The target is a DUF5082 domain-containing protein from Rummeliibacillus, or possibly one domain of it.

Target sequence: MSLAYYYALLREKQEQLRRLQACSNQLHLHQQEFIEYESNITQPTLSSKTWQGVLATKFDQTRHEQMLTKYRELDGQQFNSVYTVIAEKMSSLQSEISAIKEIIRSLEAARAAERAKSK

Starting minibinder sequence: DSKKNRKKILRFLLKKLAEVLVLLIINLNVDDDAIDAVEDFVESTAEILIDIAKDVDDDEIRKALKSFKDNDDDDSEKSPKKMAKKLEKLA

Co-folded model of the target and the binder:
Amino acid sequence: MSLAYYYALLREKQEQLRRLQACSNQLHLHQQEFIEYESNITQPTLSSKTWQGVLATKFDQTRHEQMLTKYRELDGQQFNSVYTVIAEKMSSLQSEISAIKEIIRSLEAARAAERAKSK
Amino acid sequence: DSKKNRKKILRFLLKKLAEVLVLLIINLNVDDDAIDAVEDFVESTAEILIDIAKDVDDDEIRKALKSFKDNDDDDSEKSPKKMAKKLEKLA
């Protein structure tokens, strides 16, 4: 409606875009911590002194491998899914920002034309 | 030794999941696709945490994590905000 309304909307959308970019950057930092922590998952402490200890160690290795598979799925697939959603939302905001800028430019041109008529 | 190491892994993952969830809630709680992506991330992470929690005999954490994976379609109790609060309490 008013020029002031669209300037406020523009600032709101620009702030949302900036926050999503910061969110993506921070998410990369968290993902890096997950990657670096992987070594604590891949290298179990194995010790066996009895037949029961050998069976427990083998069972423990199987559970460990299953857990590592899920960990790697999280790091690769699930983080990538979240990045995709962030990128899609950022693209949508960029389109909205462009549209709002077009509206502002049109309103400013109309205002300037009115002022040129009324001397 | 193995259980002790898995407790350390569990605490790390709980802390990081809580931090990631807070980050995502603040910035992605704006449409259904973003909410679905956050829920998928939580479900995948919860599978890892449940497996570890079984190994360390922590029934409180295990039961809390299973609530994230219930098949019920009453989703108001499973919001990402409630999940983040539960994870912070468990860590």

All structures and binding changes here are a computational model's predictions, and none was observed in an experiment.

The first round tried L13F+L24N, and predicted affinity fell far below that of the starting design. Both leucines belonged to the binder's first helix, where L13 had rested against the target's F34 and Y71, and L24 against its L27 and V82. The mutant could not be placed reliably on the target. Extra bulk at 13 or a polar amide at 24 could each have disturbed a snug hydrophobic fit.

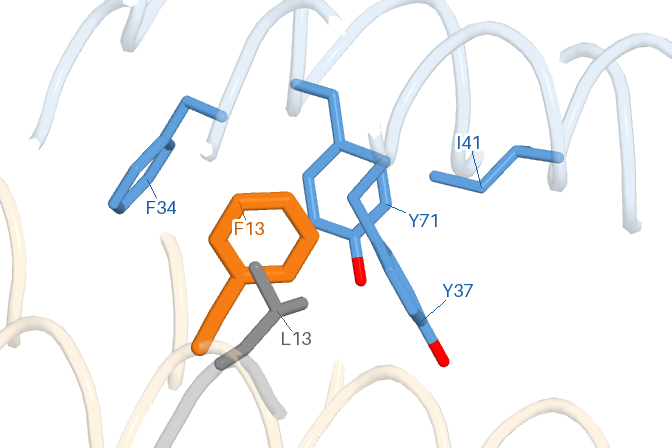
L13F beside the target's F34, Y37, I41 and Y71, with the old side chain in gray, the new one in orange and target residues in blue. These views use one predicted model apiece and draw its polar contacts as dashes; some don't hold up in repeat predictions, and the text doesn't count them.

For R6Y+L24S, the computed effect on binding was negative. Binder R6, early in the first helix, had formed a salt bridge with the target's D60, which an uncharged tyrosine cannot do. Serine put a small polar group where L24 had met hydrophobic side chains. With no dependable model of the complex, neither mutation could be singled out.

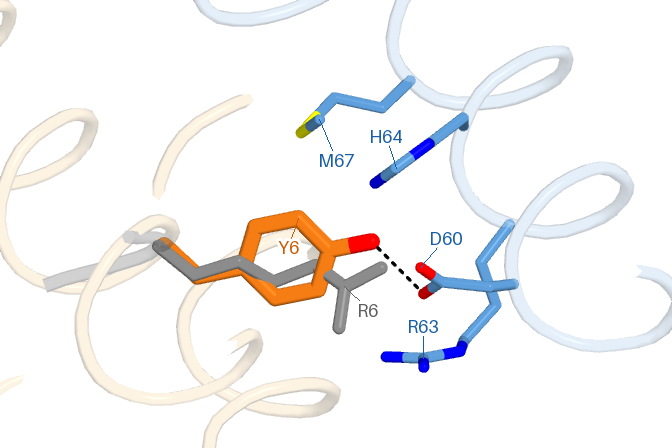
R6Y with the target's D60, R63, H64 and M67.

Applied to the starting design, I9Y+K16R was predicted to disfavor binding. In the first helix, I9 had nestled against the target's Y37 and I41, while K16 had lain along its E33 and F34, pairing with E33's negative charge. Arginine kept the positive charge, but both replacements were larger, so crowding was a possible cause. The binding mode was left unresolved.

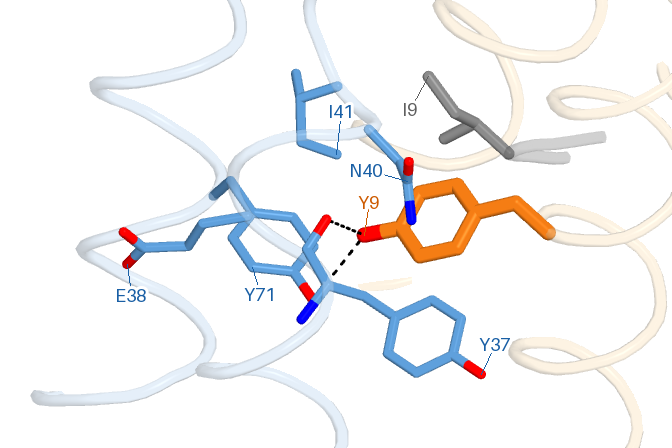
I9Y near the target's Y37, N40, I41 and Y71.

With D1N+F12L, the complex was expected to form less readily. D1, at the binder's tip, had no consistent partner, whereas F12 in the first helix had leaned on the target's Y37. Losing that aromatic pairing seemed the likelier cost, though the mutations came together and produced no trustworthy structure.

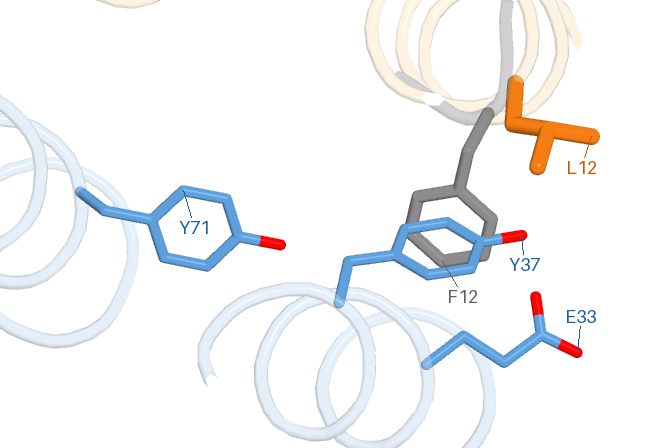
F12L alongside the target's E33, Y37 and Y71.

Predicted binding was impaired by K16H alone, and the binder's position became uncertain. Histidine is shorter than lysine and mostly neutral, so it probably could not both cover the target's F34 and form a salt bridge with its E33. Given the earlier arginine variant, lysine's slender shape may have mattered as well as its charge.

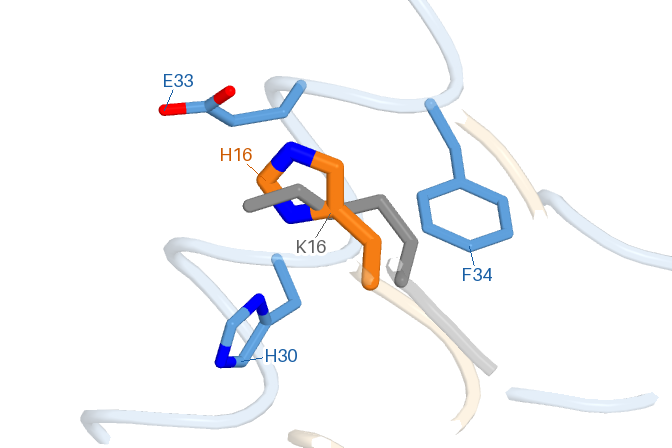
K16H facing the target's H30, E33 and F34.

Compared with the starting design, L17T was predicted to bind better. This first-helix leucine had made no lasting contact with the target, and threonine only grazed the target's F34. Elsewhere, binder D51 gained a salt bridge to target K70, while binder R6 lost its bridge to target D60. The smaller side chain may have let the helices settle differently, but its own contact hardly explained the gain. L17T was carried forward.

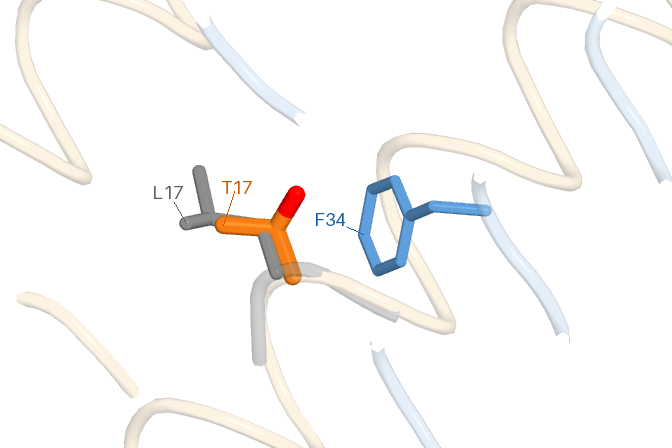
L17T next to the target's F34.

Next came D1Y+K8L, which lowered predicted affinity relative to the best design so far. At the binder's tip, D1 had just brushed the target's L46, and tyrosine instead lay against its H64 and made a hydrogen bond to it. First-helix position 8 only skimmed the target's Y37, whether as lysine or leucine. These contacts did not account for the decline, and they showed that a new hydrogen bond need not improve a design.

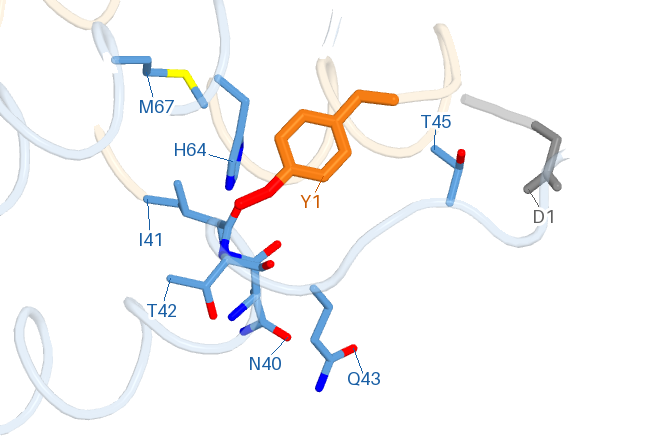
D1Y near the target's I41, T45, H64 and M67, with the old binder laid onto the new pose.

The computed outcome of L24F was strongly negative for binding, with no reliable arrangement of the two chains. Phenylalanine kept the hydrophobic character that suited the target's L27 and V82, but its rigid ring was probably too large for the space. Together with the asparagine and serine variants, this suggested that binder position 24 needed both a nonpolar surface and roughly leucine's size.

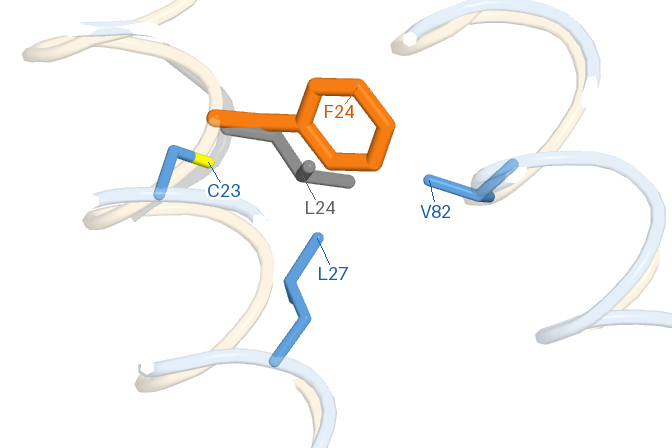
L24F with the target's C23, L27 and V82.

On the best design so far, E19M+F41H was predicted to disfavor binding heavily. Methionine removed a first-helix negative charge that had sat close to the target's similarly charged E33. In the second helix, histidine replaced a phenylalanine lodged against the target's L74, Q78 and F79. No convincing complex emerged, but a smaller, polar ring in that largely hydrophobic patch was the more plausible culprit.

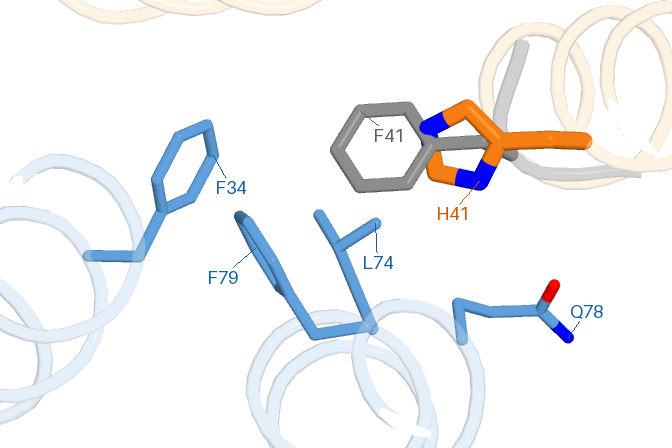
F41H among the target's F34, L74, Q78 and F79, with the variant laid onto the earlier design's pose.

After R6Y+I48W, the modelled complex formed far less readily, and its geometry was unclear. Binder R6 had by then been sitting near the target's R63, so removing its charge might have eased repulsion. In the second helix, I48 had fitted against the target's K70 and L74, where tryptophan may have been too bulky. R6Y had also been part of an earlier losing pair, however, so it could not be cleared.

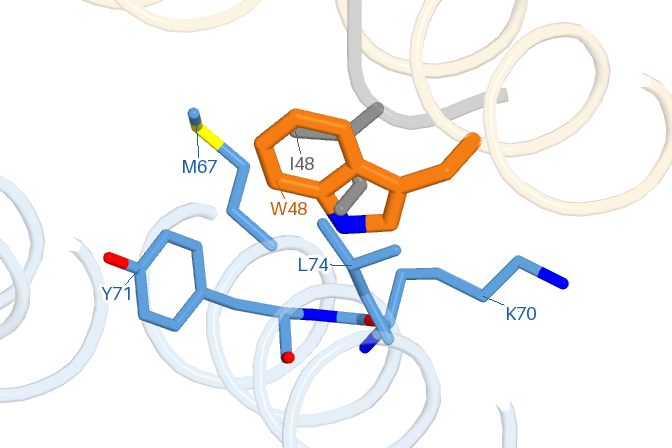
I48W by the target's M67, K70, Y71 and L74.

Predicted binding was greatly improved by R6V+N27V. Valine at 6 made no regular target contact but removed the positive charge near the target's R63. Late in the first helix, N27 had touched the target's C23, and valine extended this to its L20 and I86, a hydrophobic patch that plausibly preferred a nonpolar partner.

Nearby, binder I26 settled against target C23, and binder V30 against target Q16 and L20. In exchange, binder I26 lost a backbone hydrogen bond to target R19, binder L28 left target I86, and binder D31 lost its salt bridge to target K89. Both mutations were kept, though this round could not divide the credit between them.

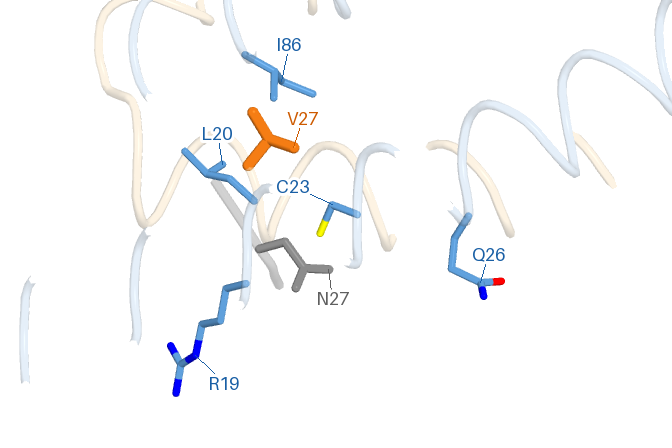
N27V amid the target's R19, L20, C23, Q26 and I86.

Against that new best design, V20T+D55E was predicted to bind better. In the first helix, V20 had touched the target's H30 and F79, and the similarly shaped threonine retained F79, while binder K16 and L23 picked up H30. In the second helix, glutamate preserved aspartate's salt bridge to the target's R63 and also lay against that side chain, probably thanks to its extra methylene.

Binder I9 also reached target N40 and binder E19 no longer crowded target E33, although a backbone hydrogen bond between binder F41 and target Q78 disappeared. The pair was carried forward, with the individual contributions unknown.

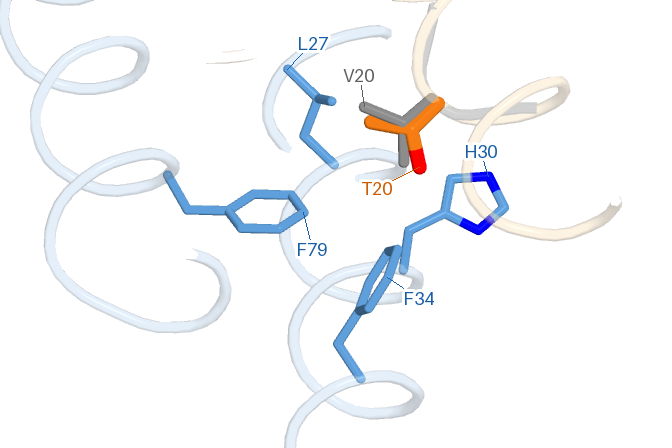
V20T surrounded by the target's L27, H30, F34 and F79.

Then came V30D, which sharply lowered predicted affinity and left the binder without a well-defined placement. At the end of the first helix, V30 had covered the target's Q16 and L20. Pressing a carboxylate against leucine would strip away its water without offering a compensating partner, a likely reason for the loss.

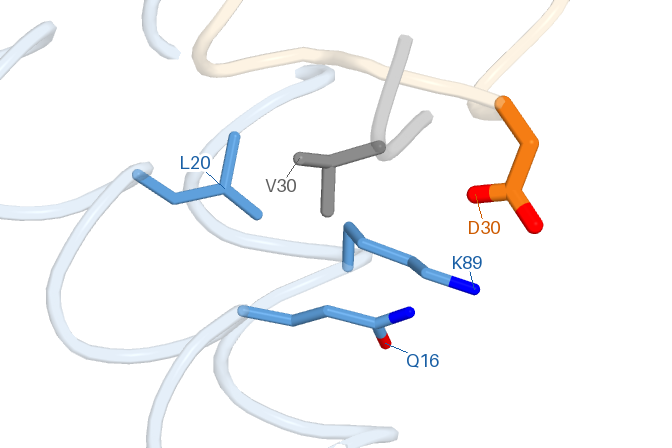
V30D near the target's Q16, L20 and K89, with the variant laid onto the earlier design's pose.

For S2R, the computed outcome was essentially flat. Serine, at the start of the first helix, had no stable partner in the best design so far. Arginine formed a salt bridge with the target's D60 but also approached its positively charged R63, so attraction and repulsion may have cancelled. The mutation was not kept.

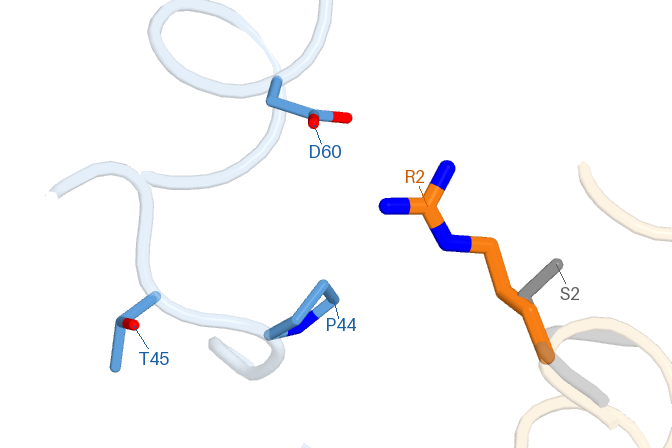
S2R with the target's P44, T45 and D60.

Applied to the best design so far, L13A strongly disfavored binding in the prediction. Leucine had sat firmly against the target's F34 and Y71, whereas alanine made only glancing contact with its F34 and L74. Binder K16 also lost target H30, and binder A37 lost target S81 and V82. New contacts, such as binder V6 with target M67, evidently did not compensate. Alanine probably left a hollow in the interface, and since the phenylalanine variant had also fared badly, albeit in a pair, leucine looked well sized here.

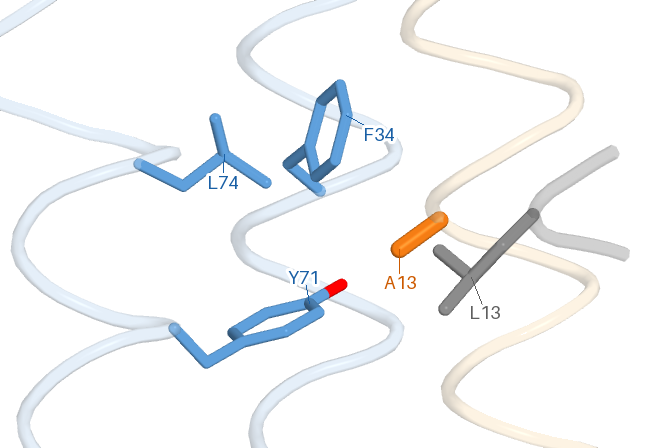
L13A opposite the target's F34, Y71 and L74.

With V6W+V27N, the complex was expected to form much less readily. Where V6 had lacked a partner, tryptophan leaned on the target's H64 and M67 and hydrogen-bonded to H64. Restoring asparagine at 27 kept the target's C23 but gave up its L20 and I86. Binder K16, E19 and L23 all lost their packing against target H30, although binder T20 gained a hydrogen bond to it and binder D31 regained its salt bridge to target K89. This fitted the idea that valine at 27 mattered, without ruling out harm from the tryptophan.

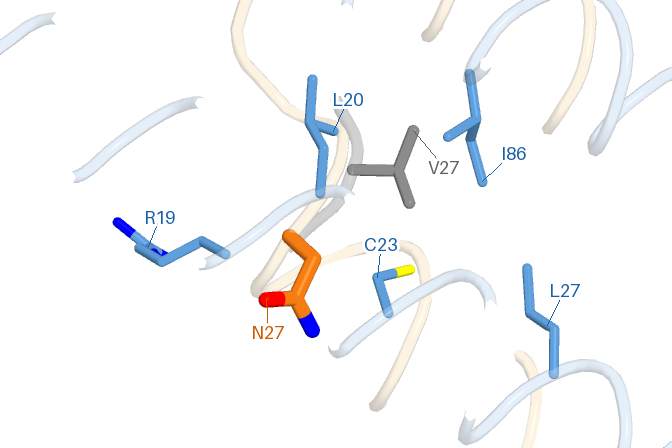
V27N beside the target's R19, L20, C23, L27 and I86.

Predicted binding was badly impaired by N5Q+D31W. Binder N5, in the first helix, had no persistent contact, while D31, in the loop after that helix, had rested against the target's K89. Tryptophan removed a complementary charge and added considerable bulk at the turn. That made it the stronger suspect, though the structure was too uncertain to tell.

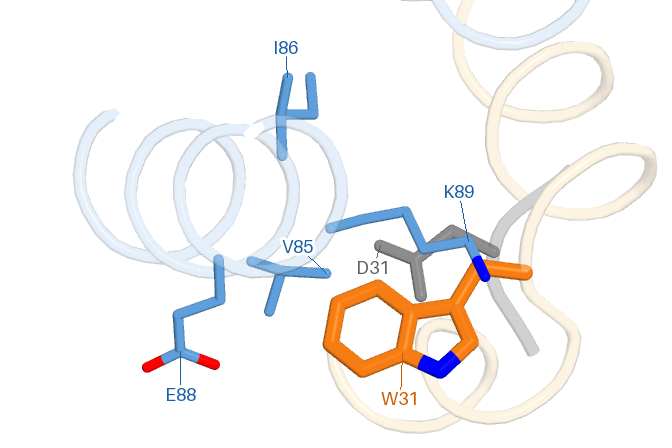
D31W near the target's V85, I86, E88 and K89.

Compared with the best design so far, V30T was predicted to bind far worse, and it yielded no credible pose. Threonine nearly matches valine in shape but swaps a methyl for a hydroxyl. Since aspartate had also fared poorly, the target's surface at Q16 and L20 seemed to want a nonpolar partner, even though the same swap had been accommodated at binder position 20.

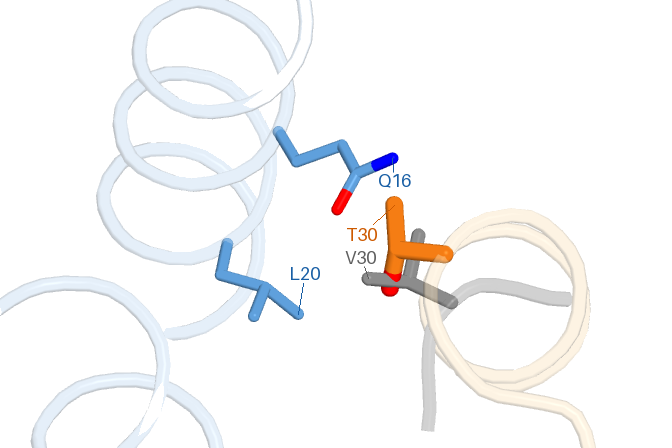
V30T against the target's Q16 and L20.

The pair D31Q+A37V lowered predicted affinity steeply. In the binder's loop, glutamine stayed against the target's K89, reached its V85 and hydrogen-bonded to the V85 backbone, but carried no negative charge. In the second helix, valine touched the target's S81 and V82, as alanine had. Elsewhere, binder V30 gained target K89 and binder S44 hydrogen-bonded to target Q78, while binder V27 lost target C23 and binder T45 lost target L74. Either the missing charge or valine's extra bulk may have shifted the fit.

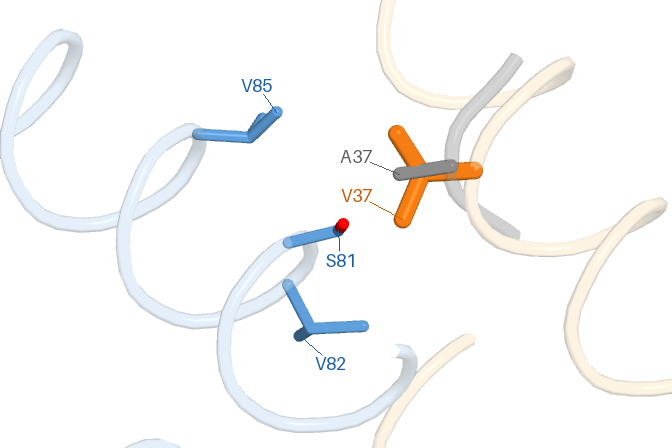
A37V facing the target's S81, V82 and V85.

The best design overall carried R6V+L17T+V20T+N27V+D55E. It was predicted to bind far better than the starting design, with a confidently modelled interface.

Final sequence: DSKKNVKKILRFLLKKTAETLVLLIIVLNVDDDAIDAVEDFVESTAEILIDIAKEVDDDEIRKALKSFKDNDDDDSEKSPKKMAKKLEKLA

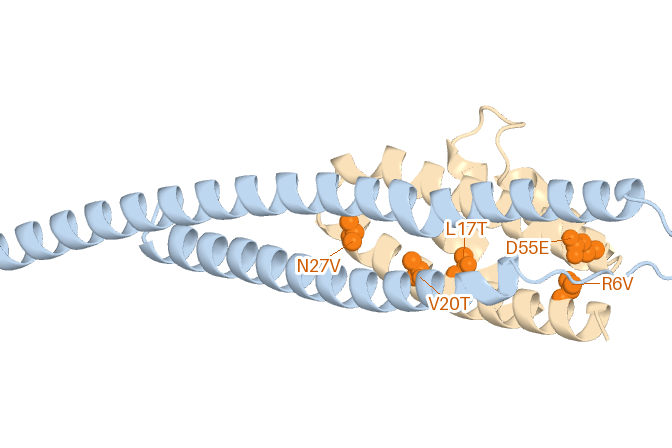
The whole final complex, with the target in pale blue, the binder in pale orange and side chains that differ from the start as orange spheres.

Taken together, the predictions favored two helices presenting closely fitted hydrophobic side chains to this target. In the binder's first helix, the clearest preferences were leucine at 13 against target F34 and Y71, leucine at 24 against target L27 and V82, and valine at 30 against target Q16 and L20. Evidence from paired mutations also favored valine at 27 for the target's L20, C23 and I86, and keeping I9 and F12 against its Y37. In the second helix, it pointed to a small A37 by target S81 and V82, aromatic F41 by target L74 and F79, and moderately sized I48 by target K70, Y71 and L74.

The favored charges complemented the target's own: binder K16 with target E33, binder D51 with target K70, binder E55 with target R63, and probably binder D31 near target K89. Of these, only K16 was tested alone. The predictions argued against polar groups at binder positions 24, 27 and 30, against bulky rings at 24 and perhaps 48, and against shrinking L13. Extra contacts near the binder's N-terminus brought no predicted gain, so the better bet was to preserve the close hydrophobic fit along the helices.